# Mutating a minibinder against Cas2

The starting design was a 76-residue minibinder modelled against the CRISPR-associated endoribonuclease Cas2 from Methanosarcina siciliae, with its first strand lying alongside the target's C-terminal strand.

Target sequence: MFLWLVYDITDNNLRNRVSEKCLDFGLSRFQKSVFFGELDPEKMNGLADEIEQLLDHEERTEEDSVLLSPVCMACLGKRLVIGKDFNPETYAEKECLFIAE

Starting binder sequence: GYRVMLPIMREGGKGELELRIKDKNDRYVIKDDGEHLIPEKEAKKIAKKLIEKVKNSELSEDIKNRVIERLNKVIQ

Folding the sequences together gives this model.
Amino acid sequence: MFLWLVYDITDNNLRNRVSEKCLDFGLSRFQKSVFFGELDPEKMNGLADEIEQLLDHEERTEEDSVLLSPVCMACLGKRLVIGKDFNPETYAEKECLFIAE
Amino acid sequence: GYRVMLPIMREGGKGELELRIKDKNDRYVIKDDGEHLIPEKEAKKIAKKLIEKVKNSELSEDIKNRVIERLNKVIQ
């Protein structure tokens, strides 16, 4: 399952912690506050749960948000890209293994 | 214990393996090739322990070899 993850978080430290979670789960940064990648549904839900736990924090403002939006390959094929190149197939070649806890 | 997250390229991919290891408090202890947030001696001990866990895991041999190769670089 491909997904976009987009966030707007006021506190710098909290924002960095969210971006670290995205990297931990194998998503790749596309823009300053935009990540893209492929996760199975279990890992997508796990990522959402961990981000929700991070945002249960006194530094969060009510204007802070995170969106995880699934996207299909057919829809990605219709994309228009202005500026920085975007190749979703590169992101599809990556996975994350959780091998010790 | 430690949480080991390993963003890797799928079989046939050509990207680099990313090593991300956190302690039980969600703090990085090893990140990428050279980012140690703990003393080098301690990082080497963790890497040696993780090599043994990986050898005994249910992972495919290709994945095991790639992970062990990366962990050995931490030890050296």

Binder Val4, Leu6, Ile8 and Arg10 made backbone hydrogen bonds along the target stretch from Glu93 to Ala100. Beside this pairing, binder Arg20, Lys22 and Tyr28 converged on Asp24 in a target helix. All structures and changes in binding described here came from computation, not experiment.

## p.Arg20Tyr

The first design put tyrosine in place of binder Arg20, on the second strand, which rested against target Leu23 and formed a salt bridge with Asp24. It was a far poorer predicted binder. No reliable binding pose emerged, possibly because a neutral ring cannot replace the charge pairing with Asp24.

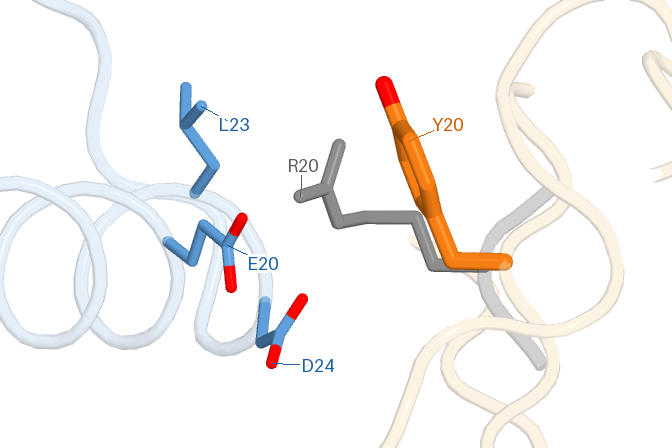
Binder p.Arg20Tyr overlaid on the earlier pose, with the old side chain gray, the new one orange, and target Glu20, Leu23 and Asp24 blue. Throughout, dashed lines are the polar contacts of just the one model drawn; the text follows the consensus of the predictions, so the two can differ.

## p.Arg3Phe

Binder Arg3, on the first strand, formed salt bridges with target Glu50 and Glu101, touched Phe98 and lay near the like-charged Lys21. Phenylalanine here was predicted to weaken binding greatly. The binder could not be placed with confidence, suggesting that the salt bridges outweighed any repulsion from Lys21.

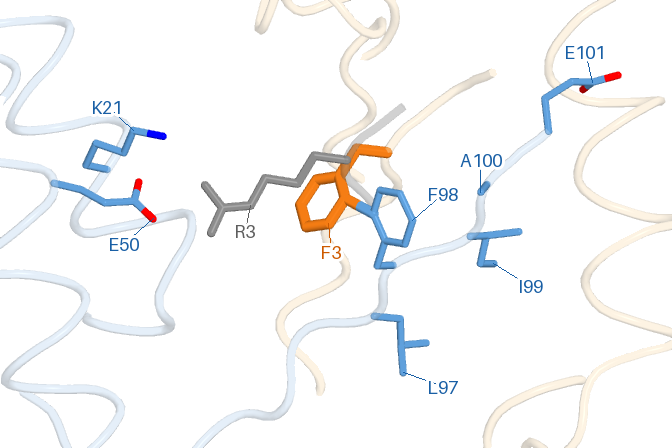
Binder p.Arg3Phe with target Lys21, Glu50, Phe98 and Glu101.

## p.Lys22Ser

Serine replaced binder Lys22, a second-strand residue that paired with target Asp24 and also sat near target Lys21. This design was expected to be a much weaker binder than the start. Its pose was uncertain, but serine is uncharged and was probably too short to reach the aspartate.

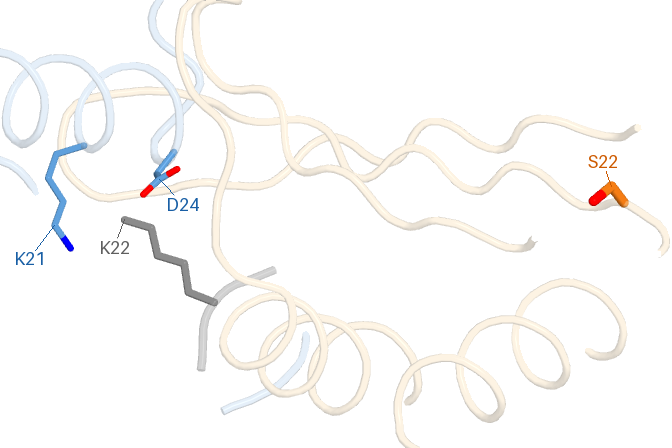
Binder p.Lys22Ser overlaid on the earlier pose, beside target Lys21 and Asp24.

## p.Arg10Asp

On the first strand, binder Arg10 formed salt bridges with target Glu38 and Glu95 and hydrogen-bonded to the Ala92 backbone. Changing it to aspartate gave a far poorer predicted binder, with no dependable pose. A negative charge facing those glutamates likely turned attraction into repulsion.

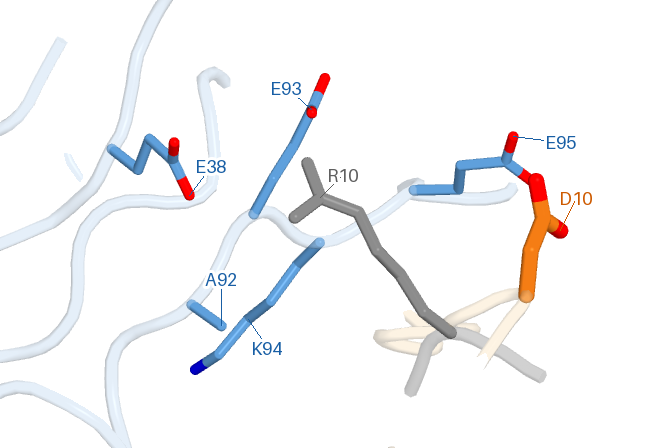
Binder p.Arg10Asp near target Glu38, Ala92 and Glu95.

## p.Pro7Lys

Binder Pro7, midway along the first strand and lying against target Gly26 and Cys96, became lysine. The mutation was predicted to strengthen binding, and this became the best design so far.

Lys7 kept those contacts and added hydrogen bonds to target Ser28 and the backbone of Gly26 and Leu27. Its long, amine-tipped side chain plausibly suited the oxygen atoms around this loop. The pose also shifted: binder Met5 gained target Gly26, binder Met9 moved from target Glu93 and Lys94 to Thr90 and Tyr91, and binder Ile8 left target Leu97. That rearrangement may have contributed too.

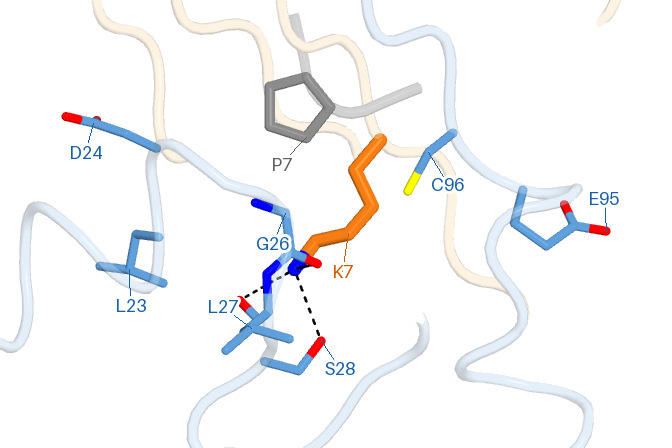
Binder p.Pro7Lys with target Gly26, Leu27, Ser28 and Cys96.

## p.Lys31Glu

With Lys7 carried forward, glutamate replaced binder Lys31, which reached from the third strand to form a salt bridge with target Glu20. Predicted binding weakened sharply, and the complex had no convincing arrangement. The reversal probably set one carboxylate against another.

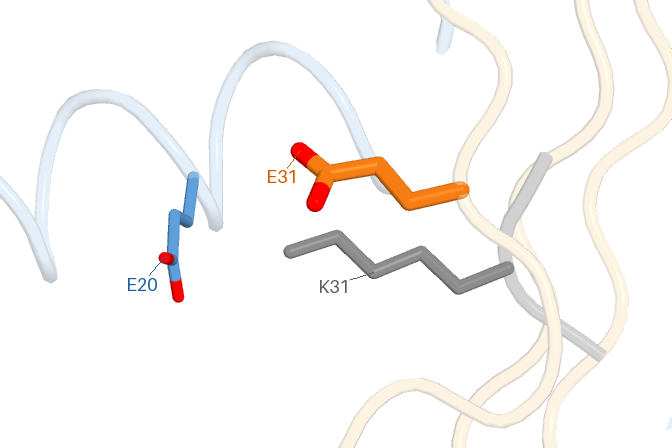
Binder p.Lys31Glu beside target Glu20.

## p.Lys7Ala + p.Val29Ile

This design combined alanine at binder Lys7, which bonded to target Gly26, Leu27 and Ser28, with isoleucine at binder Val29, a third-strand residue without lasting target contact. It was a poorer predicted binder than the best design so far.

Ala7 touched only target Lys94, and Ile29 still had no consistent partner. Binder Met9 traded target Tyr91 for Lys94, while binder Arg20 lost its bond to the target Glu20 backbone. Losing lysine's hydrogen bonds was the likelier cause, although neither mutation was tested alone.

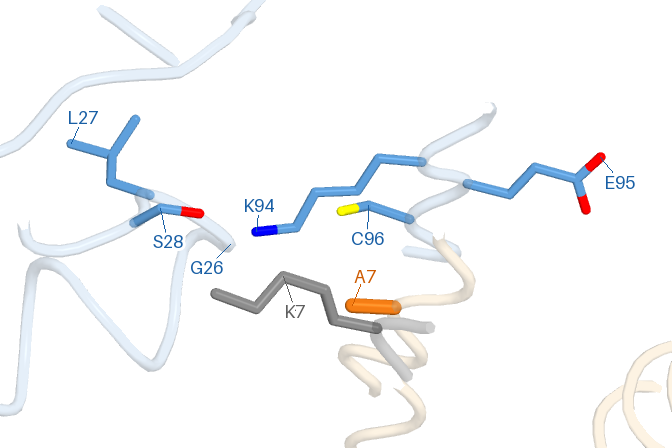
Binder p.Lys7Ala with target Gly26, Leu27, Ser28 and Lys94.

## p.Arg20Tyr with Lys7 present

Tyrosine was tried again at binder Arg20, which now formed salt bridges with target Glu20 and Asp24, bonded to the Glu20 backbone and touched Leu23. The design was expected to be a much weaker binder. It again lacked a trustworthy pose, consistent with this acidic patch favoring a positive partner in either background.

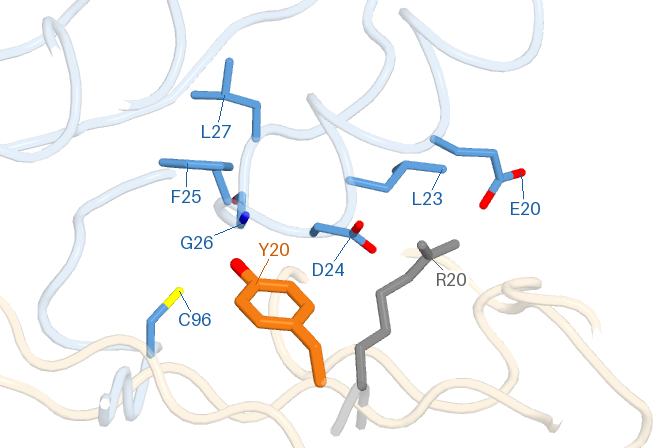
Binder p.Arg20Tyr overlaid on the earlier pose, near target Glu20, Leu23 and Asp24.

## p.Lys7Gln

Glutamine took the place of binder Lys7, which touched target Cys96 and hydrogen-bonded along Gly26 to Ser28. This was predicted to weaken binding greatly, leaving the pose unresolved. Glutamine can donate hydrogen bonds but may have lacked the necessary reach and charge. That does not explain why it fared worse than the alanine-containing design.

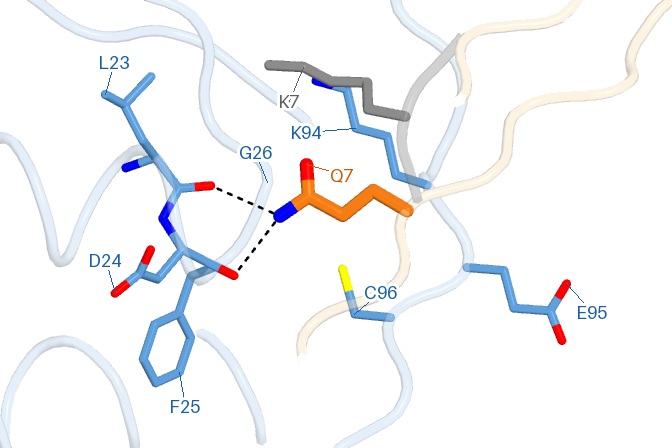
Binder p.Lys7Gln near target Asp24, Gly26 and Cys96.

## p.Tyr28Arg

Binder Tyr28, a loop residue that leaned on target Asp24 and hydrogen-bonded to it, became arginine. The result was a poorer predicted binder. Arg28 only grazed target Glu20, and binder Arg20 lost its bond to that residue's backbone. Extra positive charge apparently could not substitute for a well-placed ring and hydroxyl.

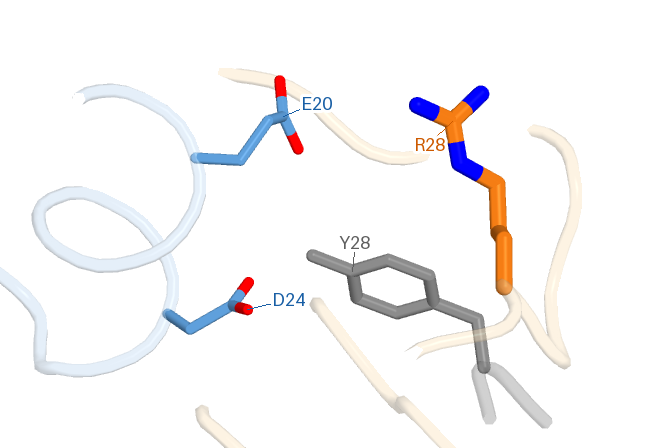
Binder p.Tyr28Arg with target Glu20 and Asp24.

## p.Val67Lys

In the binder's second helix, Val67 made only glancing contact with target Leu97. With lysine there, the design was expected to be a far weaker binder, and no reliable complex was obtained. So light a contact hardly explains the loss; a charge in hydrophobic surroundings may have disturbed the binder's own packing.

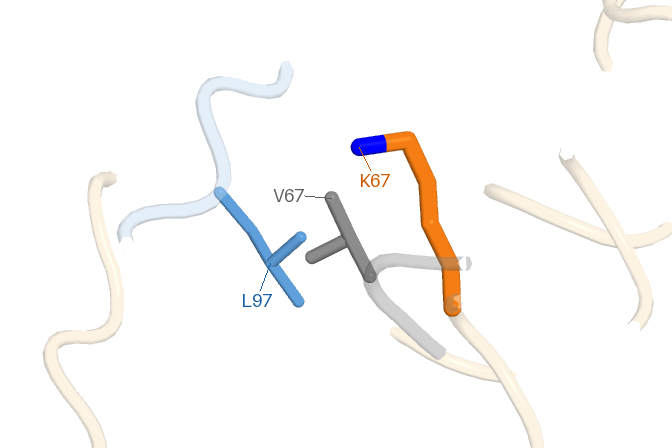
Binder p.Val67Lys beside target Leu97.

## p.Ile8Tyr

Tyrosine replaced binder Ile8, a first-strand residue that by now just brushed target Glu95. This gave a better predicted binder, which became the best design so far.

Tyr8 made a backbone hydrogen bond with target Glu95, and binder Asp26 no longer sat close to the like-charged target Asp24 and Glu50. Because isoleucine has the same backbone groups, any benefit was probably indirect, perhaps through how the strand settled.

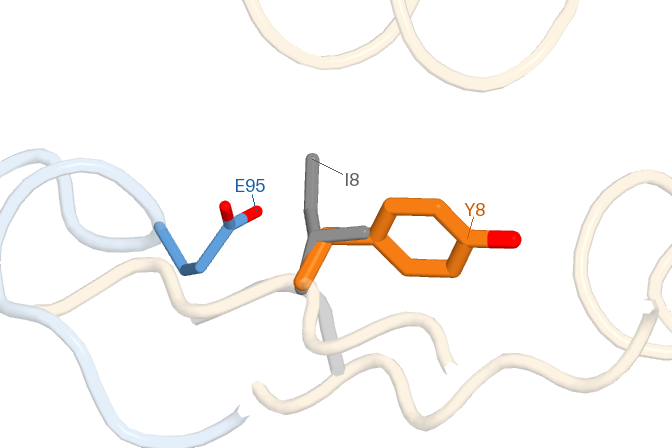
Binder p.Ile8Tyr beside target Glu95.

## p.Lys22Arg

In the binder carrying Lys7 and Tyr8, arginine replaced Lys22, still paired with target Asp24 near Lys21. Predicted binding was essentially unchanged, and the mutation was not adopted here. Arg22 kept the same contacts, suggesting that either positive side chain could serve. Elsewhere, binder Leu6 gained contact with target Leu97, while binder Asp26 approached target Asp24 again.

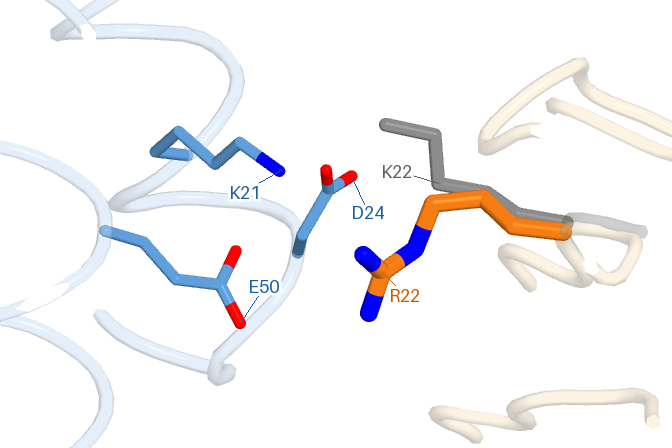
Binder p.Lys22Arg with target Lys21, Asp24 and Glu50.

## p.Leu6Tyr

Binder Leu6, whose backbone bonded to target Leu97 in the middle of the strand pairing, was changed to tyrosine. The design was a much poorer predicted binder and had no well-defined pose. A rigid ring may have crowded its neighbors and disrupted the pairing.

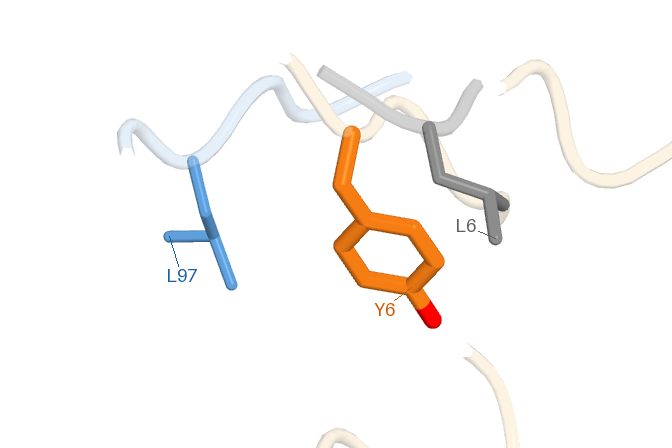
Binder p.Leu6Tyr beside target Leu97.

## p.Leu6Trp

Tryptophan was next placed at binder Leu6, the backbone partner of target Leu97. It was predicted to weaken binding severely, and the binder's placement was again uncertain. Together, the two aromatic substitutions suggested limited room at this position.

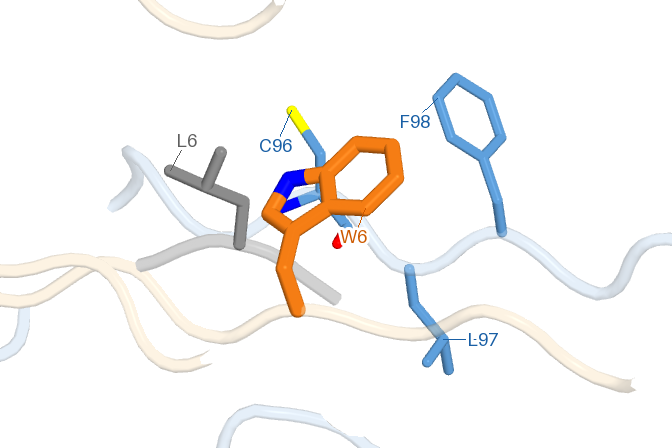
Binder p.Leu6Trp with target Cys96, Leu97 and Phe98.

## p.Met5Arg + p.Met9Phe

Two first-strand residues changed together. Binder Met5, nestled against target Asp24, Gly26 and Phe98, became arginine, and binder Met9, against target Thr90 and Tyr91, became phenylalanine. The design was expected to be a far weaker binder and yielded no credible pose. Flexible, nonpolar methionine may have fitted these surfaces better, but the loss could not be assigned to either mutation.

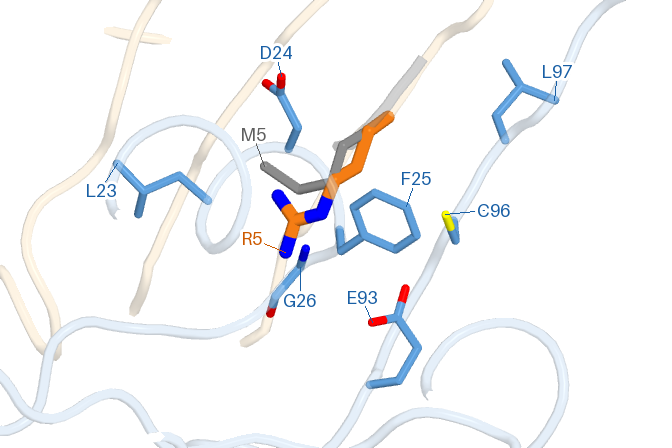
Binder p.Met5Arg near target Asp24, Phe25 and Gly26.

## p.Arg20Asp

Aspartate replaced binder Arg20, which touched target Leu23 and formed salt bridges with Glu20 and Asp24. Predicted binding fell steeply, with no secure pose. As with tyrosine, the positive charge was gone, and aspartate probably added repulsion.

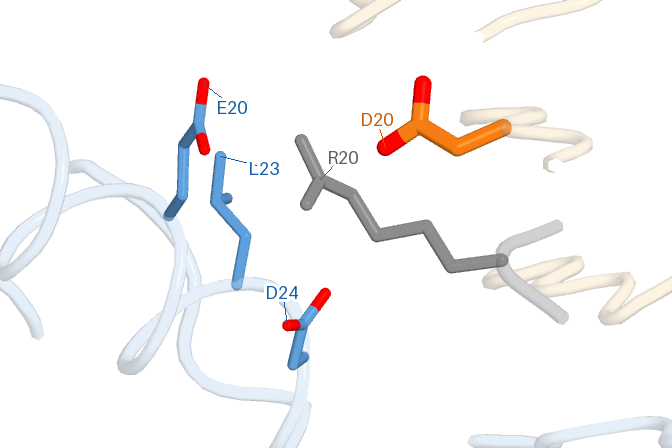
Binder p.Arg20Asp with target Glu20, Leu23 and Asp24.

## p.Glu18Arg + p.Lys22Arg

Arginine went into two positions on the binder's second strand: Glu18, by then without a persistent target contact, and Lys22, which paired with target Asp24. The combination was predicted to strengthen binding, and both mutations entered the best design so far.

Arg18 hydrogen-bonded to the backbone of target Leu23 and Leu27, while Arg22 preserved the salt bridge. Since p.Lys22Arg alone had made little difference, the gain likely came from Arg18, whose long side chain can offer donors to backbone carbonyls. A joint effect remained possible.

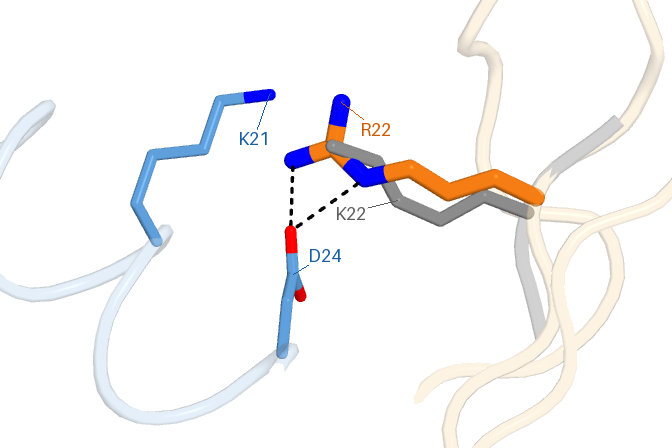
Binder p.Lys22Arg beside target Lys21 and Asp24.

## p.Tyr8Ile

With both new arginines present, binder Tyr8, which lay against target Glu95 and bonded to its backbone, was returned to isoleucine. This was a far poorer predicted binder, so tyrosine stayed.

Ile8 retained the backbone bond but lost the packing against Glu95. Binder Ser60 gained a hydrogen bond to target Glu101, and binder Asp62 was no longer near that like charge. The ring's packing may therefore have mattered, although the contacts did not explain the size of the loss.

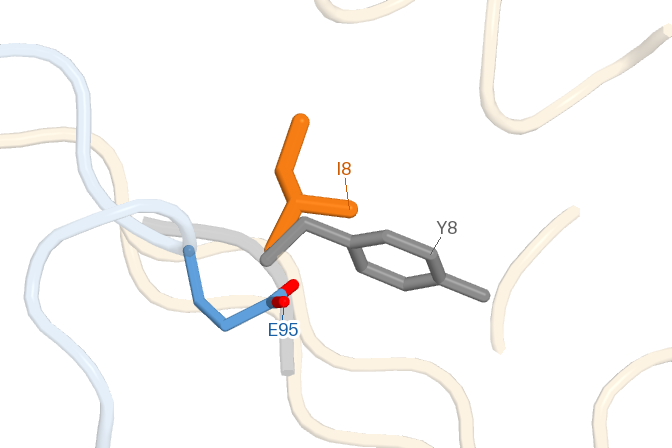
Binder p.Tyr8Ile beside target Glu95.

## The best design and what this target favors

The best design overall carried p.Pro7Lys + p.Ile8Tyr + p.Glu18Arg + p.Lys22Arg. It was a far better predicted binder than the start, with a confidently modelled interface.

Final binder sequence: GYRVMLKYMREGGKGELRLRIRDKNDRYVIKDDGEHLIPEKEAKKIAKKLIEKVKNSELSEDIKNRVIERLNKVIQ

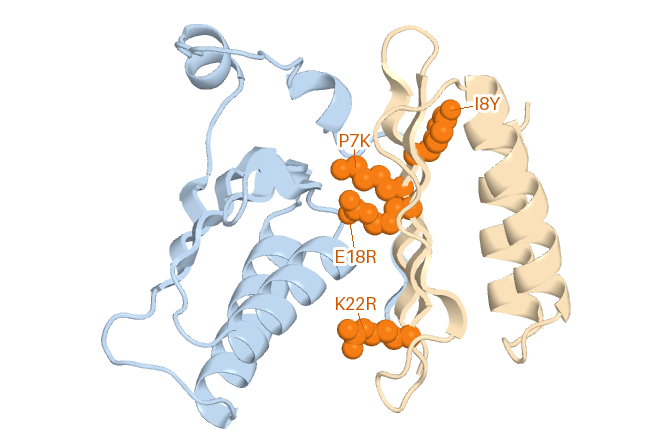
The whole final complex, with the target pale blue, the binder pale orange and the side chains that differ from the start as orange spheres.

The predictions favored a binder strand paired with the target's C-terminal segment, with binder Val4, Leu6 and Tyr8 bonding to target Ile99, Leu97 and Glu95. Side chains mattered even where the backbone made the bond: position 6 preferred leucine to large aromatics, whereas position 8 preferred tyrosine to isoleucine. Binder Met5 and Met9 supplied packing, though they were only tested together.

The predictions also favored long, positive side chains with specific partners. Binder Lys7 and Arg18 reached the target backbone around Leu23 to Leu27, with Lys7 also bonding to the target Tyr91 backbone in the final model. Binder Arg20, Lys31 and either lysine or arginine at 22 met the acidic patch of target Glu20 and Asp24, supported by binder Tyr28. Binder Arg3 and Arg10 paired with target Glu50 and Glu95 at opposite ends of the strand.

For predicted binding, the things to avoid were removing or reversing those positive charges, putting a bulky ring at binder position 6, and adding charge indiscriminately, as at binder Tyr28 or Val67.